Client: An asparagine stands out at this site, following a pair of alanines in a loop that lies beside helices bearing leucines and arginines. The target is a type I restriction modification DNA specificity domain-containing protein from Actinomycetes, possibly just one domain of it.

Target sequence: MFIPDVFDTMAASKSWYDRVHLVQGPGRNLYLSQTQAANSIADVVADQTGQKERGNCITVTLKTQATFYQPAPFYTAQNFLIFRHKRLDEASGLFLVTTMRRALQKFSWGYGVSMARLRATRIMVPVTTDADGETVVDWAGMAQYGRALRVRAERRLEPVLEVA

Starting minibinder, 84 residues: MSFEDFKGEFSGDFEDLFKEALENFDDFLEENEDVDDDDDDFIDETFDFAMIFYKLAKFMVKKNPGLPPAFLESVKNFALTILL

Co-folded model of the target and the binder:
Amino acid sequence: MFIPDVFDTMAASKSWYDRVHLVQGPGRNLYLSQTQAANSIADVVADQTGQKERGNCITVTLKTQATFYQPAPFYTAQNFLIFRHKRLDEASGLFLVTTMRRALQKFSWGYGVSMARLRATRIMVPVTTDADGETVVDWAGMAQYGRALRVRAERRLEPVLEVA
Amino acid sequence: MSFEDFKGEFSGDFEDLFKEALENFDDFLEENEDVDDDDDDFIDETFDFAMIFYKLAKFMVKKNPGLPPAFLESVKNFALTILL
């Protein structure tokens, strides 16, 4: 299924600032950048002049194709795409991010990203039949796969959880 | 402790370490663009970075309870994502 057809919306971030223009001071707001580290979190910043993007979404960075589920509200740098769906949660998000990251690897380094190329990118998702007999994305199935993926990943992290 | 207290107390050390770790991971990925993502050494180094970020985030949240609860959750989500 094409990436945009899985989600309710795909839109550029409207809550972006260049880092040099960030209001300095004490704050509790996540600022995301093109980094592929730490869920794209580059800093924790003061309130800016605009509203934050809402959490519970998937972000994709156009320059680096960093793809993460975002549980919390945030500000961004330029060149962020935000994917939302009413059924999206941390479990289905982990599944979707995993399949999206593999599909987006073709855009790194030597093959430029465009909106058209992204709209033409397919991902593997489970499907089911609705009450009308139509084939639809199986959001409950993705959440189930996401919970299983989380258990596997948490076992690999278990040594870190015991830091003294 | 509020985030304001944390940022003042750690602005020289932990903020620098967190930012240094971000740069080091981005450099690691750039230097290994042509390495298969199932390569054992690449996986091991990626795991080490995930542990570094998670340990730093746990320490930062412990020192500053004013940090948003989702800060640690987001860094954990990073670790879960890259270990798959």

Consultant: The structures and binding effects I describe are a model's presumably sensible guesses, and none is a measurement. Every change is to the binder, and each design is compared with the baseline, the best one so far.

Client: Binder F18 rests on target A38, and binder D37 hydrogen-bonds to target Q105. I need something at least as good as the baseline. Does F18V+D37Q clear that bar?

Consultant: No, it is predicted to fall far short, with no reliable bound position. Valine may be too short to reach A38, but the two changes can't be separated.

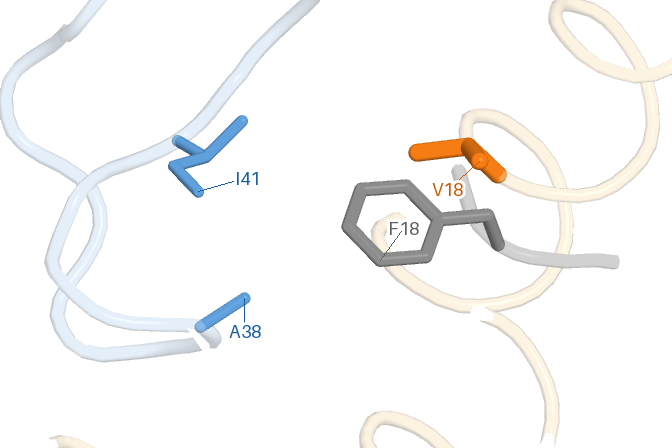
F18V beside target A38 and I41, with the old side chain gray, the new one orange and target residues blue. Only one of the repeated predictions is pictured each time, with dashes for its possible hydrogen bonds; some don't hold up in repeat predictions, and the text doesn't count them.

Client: Binder P68, in a loop, lies against target R28, while V75 grazes target I41. What does P68L+V75F do to engagement?

Consultant: It probably weakens it greatly, and the binder finds no settled placement. Losing proline could loosen the loop, or phenylalanine could crowd the interface.

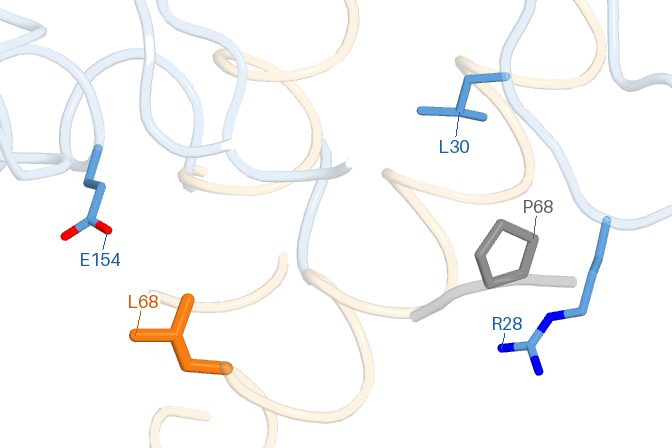
P68L, laid onto the baseline's pose, with target R28 and L30.

Client: Binder F47 brushes target R156. L83 packs against target R156 and L157, and its backbone hydrogen-bonds to R156. Is F47Y+L83E enhancing, neutral or detrimental?

Consultant: Strongly detrimental, by prediction, with no dependable complex. Glutamate may be a poor neighbour for the greasy L157, though the tyrosine could also contribute.

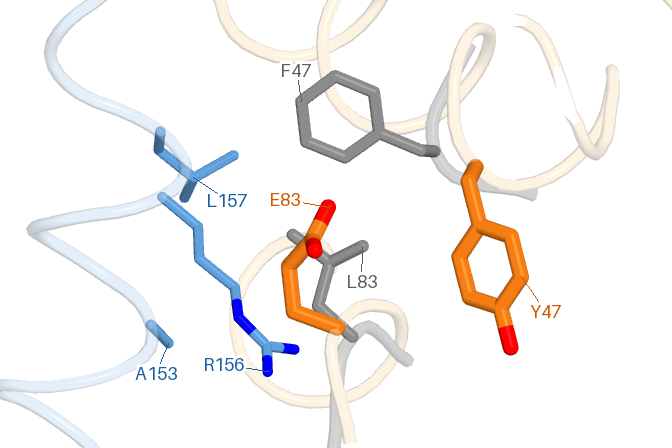
L83E and F47Y with target A153, R156 and L157.

Client: Binder L29 touches target Q36, L80 lies along target R150, A153, E154 and L157, and L83 meets R156 and L157. How would you characterise L29D+L80R+L83M?

Consultant: Predicted binding is severely impaired, and the docking is uncertain. Two packing leucines become charged, and the arginine may be repelled by target R150.

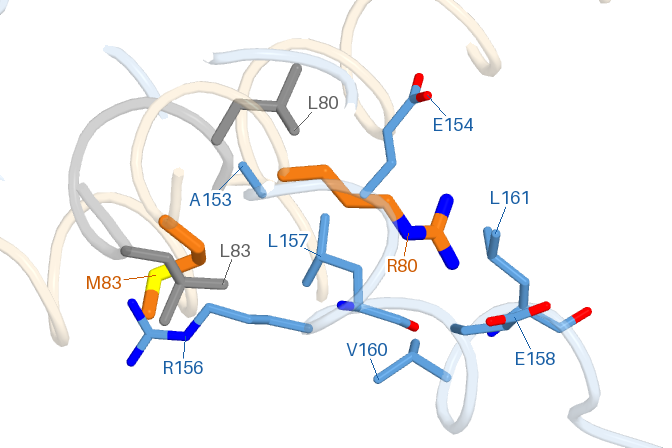
L80R and L83M, laid onto the baseline's pose, with target A153, E154, R156 and L157.

Client: Binder F3 makes no lasting target contact. F78 nestles against target A37, A38, N39 and F68, with a backbone hydrogen bond to N39, and L83 sits on R156 and L157. Is F3E+F78M+L83Q an improvement or a regression?

Consultant: A large predicted regression, without a trustworthy binding mode. Methionine may fill the ring's space poorly, though the other changes could harm packing or folding too.

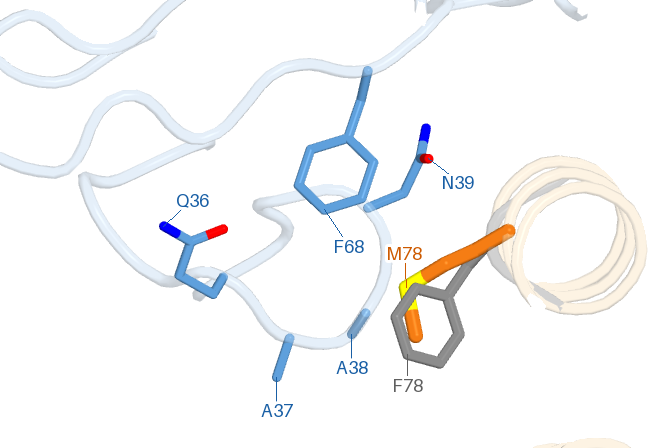
F78M with target A37, A38, N39 and F68.

Client: Binder N77, in helix 4, hydrogen-bonds to target N39 and the backbone of Y69. If we make N77D, do we lose affinity?

Consultant: Yes, predicted affinity falls sharply, and no convincing complex forms. Aspartate has nearly the same shape but is charged and cannot donate hydrogen bonds, so this spot probably needs the neutral amide.

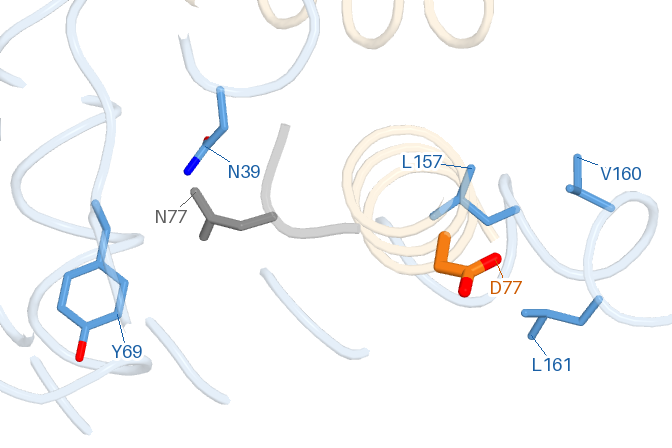
N77D, laid onto the baseline's pose, with target N39 and Y69.

Client: Binder L22, in helix 2, contacts target A37 and A42. Does L22V at least match the baseline?

Consultant: Yes, and it is predicted to surpass it by a wide margin. V22 packs against target T35 and A37, and binder F18 gains target I41. The shorter side chain probably lets the helix seat better on this loop. L22V enters the baseline.

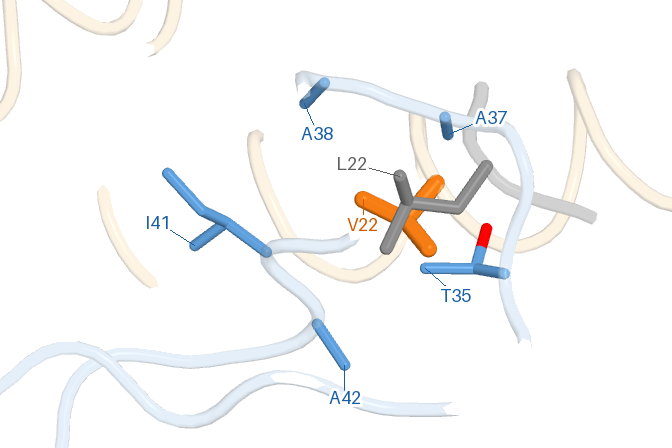
L22V with target T35, A37 and A42.

Client: Binder F53, in helix 3, covers target A37 and A38. What do you predict for engagement with F53I?

Consultant: Probably much weaker engagement. I53 keeps A38 but loses A37, suggesting that the ring's reach matters in this baseline.

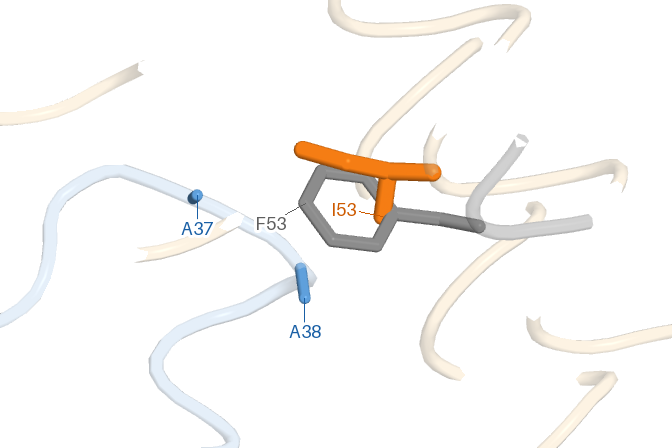
F53I with target A37 and A38.

Client: Binder D26 hydrogen-bonds to target T35, F47 now packs against target R156 and L157, and N77 bonds to target N39 and Y69. How do you classify D26N+F47L+N77H?

Consultant: Detrimental, in the model. N26 still bonds to T35, L47 keeps only L157, and H77 leans on Y69 with neither hydrogen bond. Binder T81 gains a bond to target R101 but leaves F68, and binder L84 leaves target A153. Losing the amide's bonds is a plausible cause, consistent with N77D.

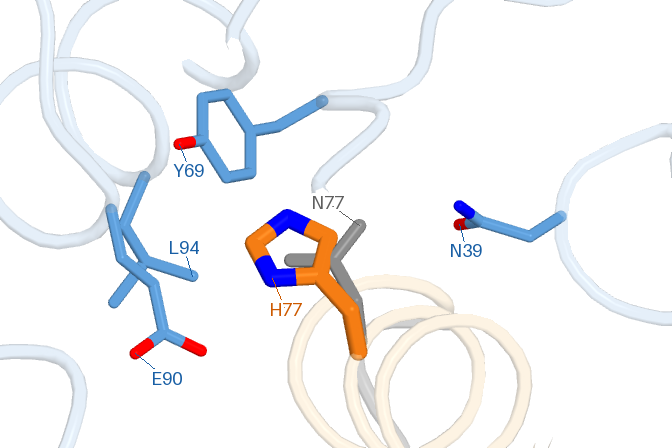
N77H with target N39 and Y69.

Client: Binder F18 sits on target A38 and I41, and F47 on target R156 and L157. What is the binding outcome of F18M+F47W?

Consultant: Heavily impaired binding is predicted, with no clear placement. Tryptophan may be too bulky, or methionine may replace the flat ring badly.

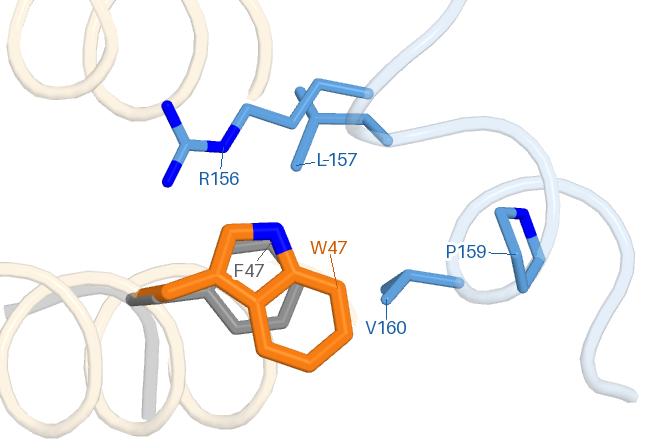
F47W with target R156 and L157.

Client: Binder K19 forms a salt bridge with target D43, although target R19 is close. Binder P68 only skims target R28. Does K19F+P68N improve on the baseline or regress?

Consultant: It is expected to regress badly, leaving the pose unresolved. Phenylalanine cannot form the salt bridge, and the loop again loses proline's stiffness. Either could matter.

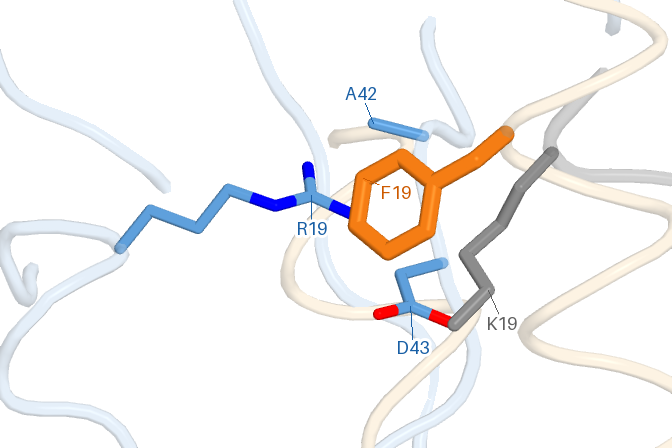
K19F, laid onto the baseline's pose, with target R19 and D43.

Client: Binder Y54 touches target L161, N77 bonds to target N39 and Y69, and F78 lies against target A37, A38, N39 and F68. Does Y54I+N77Y+F78K cost affinity?

Consultant: Yes, computed affinity drops steeply, and no credible pose remains. Among other possibilities, the design loses the amide and puts a charge into a largely nonpolar niche.

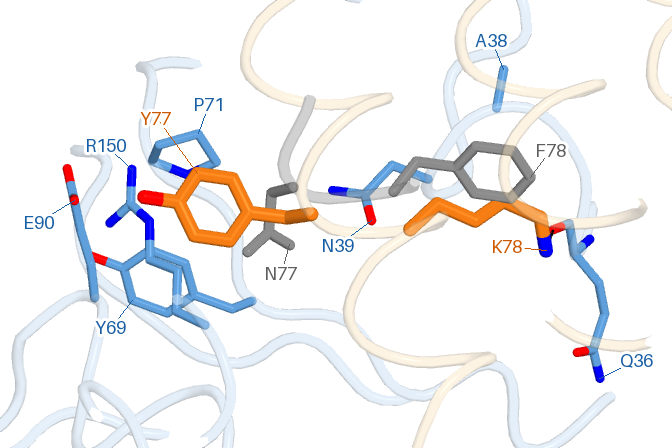
F78K and N77Y with target A38, N39 and Y69.

Client: Binder D26 bonds to target T35, N64 grazes target G27, and F71 packs against target L30 and I41. Is D26L+N64D+F71I at least as good as the baseline?

Consultant: No, it is predicted to be far worse, with its position in doubt. Leucine's side chain cannot bond to T35, and isoleucine may underfill the ring's place, but no change is isolated.

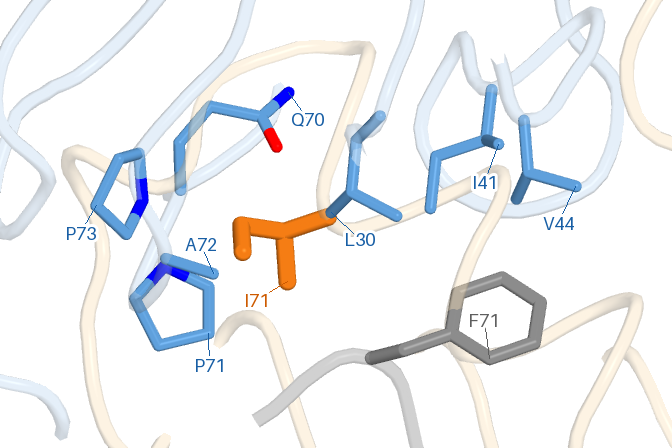
F71I, laid onto the baseline's pose, with target L30 and I41.

Client: Binder D37 now scarcely reaches target Q105, F47 lies on target R156 and L157, and S74 touches target P71. What follows for engagement from D37P+F47E+S74N?

Consultant: Probably stronger engagement. P37 packs against Q105, E47 forms a salt bridge with R156, and N74 contacts target L30, N39 and P71 while hydrogen-bonding to Q70. Binder D38 also pairs with target R102, Y54 gains target L157, and the G66 backbone bonds to target R28, though binder K19 and A70 lose some packing. Better charge matching and fuller packing may both help, with the credit shared. All three changes join the baseline.

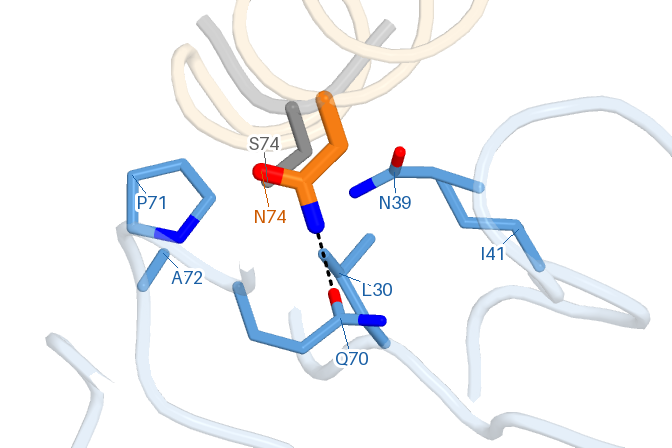
S74N with target L30, N39, Q70 and P71.

Client: Binder F25 rests on target Q36 and A37, E47 pairs with target R156, and K76 pairs with target E154 near the like-charged R150. Is F25L+E47D+K76L enhancing, neutral or detrimental?

Consultant: Very detrimental, according to the prediction, which yields no firm pose. Leucine removes the bridge to E154, aspartate may be too short for R156, and a packing ring goes too.

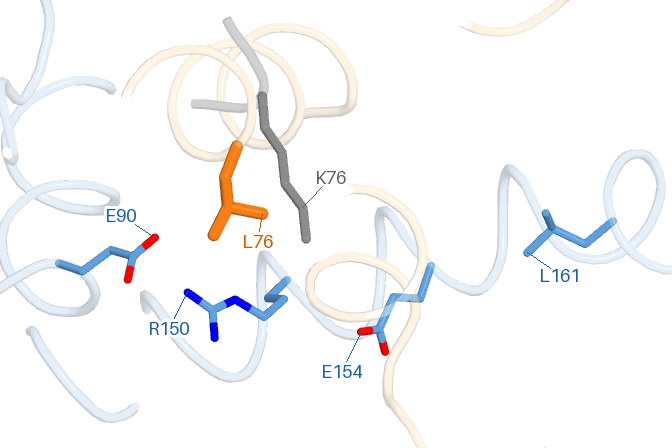
K76L with target R150 and E154.

Client: Binder D38 bridges to target R102, and F78 still meets target A37, A38, N39 and F68. How does binding fare with D38E+F78Y?

Consultant: It is predicted to be impaired. Y78 keeps the same contacts, but E38 has no stable partner. Binder D26 and G66 also lose hydrogen bonds, to the backbone of target Q36 and to R28. The lost salt bridge may be responsible, though the added hydroxyl isn't ruled out.

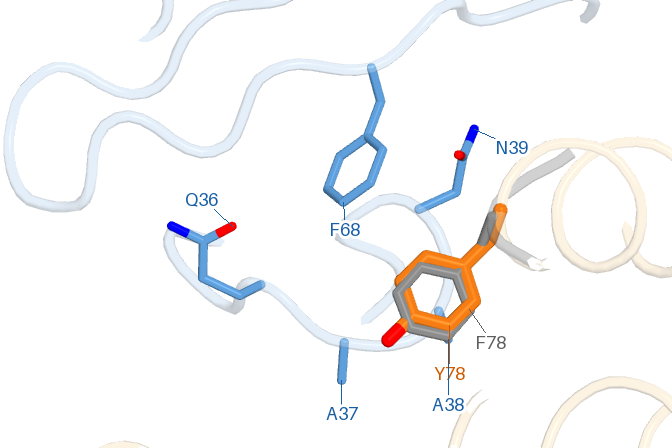
F78Y with target A37, A38, N39 and F68.

Client: Binder F53 covers target A37 and A38, and the C-terminal L84 packs against target L94 and L149. Is F53I+L84A an improvement or a regression?

Consultant: A predicted improvement, so both changes are kept. I53 only brushes the alanines, and A84 lightly touches target L94, T98, L149 and A153. Binder L83 gains target A153 and K55 gains target V160, while binder V22 leaves target T35 and G66 loses its bond to R28. A smaller terminus might let helix 4 settle closer. Yet F53I alone fares much worse on an earlier baseline, and the contacts don't explain the reversal.

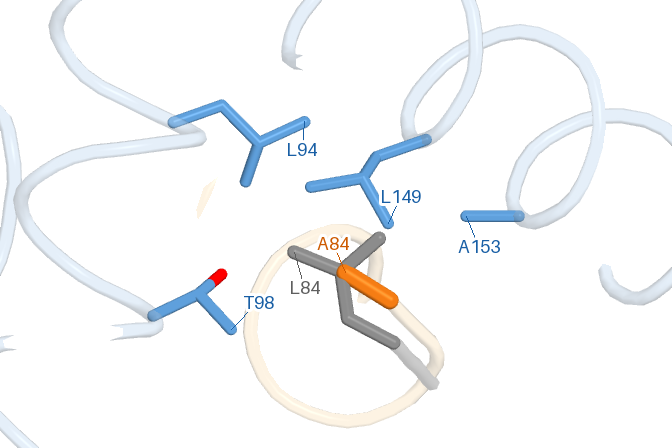
L84A with target L94, T98, L149 and A153.

Client: Which design is best overall?

Consultant: That one, carrying L22V+D37P+F47E+F53I+S74N+L84A. It is predicted to bind far better than the start, with a confidently modelled interface.

Its sequence: MSFEDFKGEFSGDFEDLFKEAVENFDDFLEENEDVDPDDDDFIDETEDFAMIIYKLAKFMVKKNPGLPPAFLENVKNFALTILA

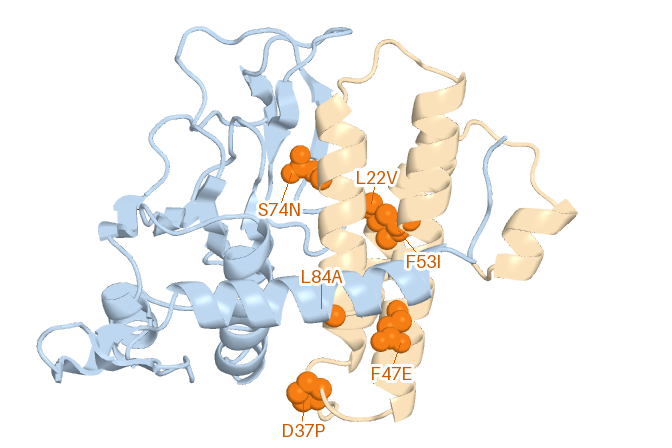
The final complex, with the target pale blue, the binder pale orange and side chains that differ from the start as orange spheres.

Client: So what does this target want from a binder?

Consultant: The predictions favor a close fit to the target loop from T35 to N39. The clearest evidence is for asparagine at binder position 77, bonding to target N39 and the Y69 backbone, and for a compact valine at 22, against target A37. Binder F18, F25 and F78 supply rings around that loop, and D26 bonds to target T35.

The remaining preferences are less certain because they come from combined changes. The best design lays binder L80 and L83 along the target helix bearing A153 and L157, ends in a small alanine, and places N74 between target L30, N39 and P71. Its charges complement the target's, with binder E47 at R156, D38 at R102 and K76 at E154.

The predictions discourage aspartate at binder 77 and, more tentatively, charges at 78, 80 or 83, losing proline 68, or disturbing those salt bridges. Isoleucine at 53 appears to depend on its surroundings, so it needs judging afresh in each design.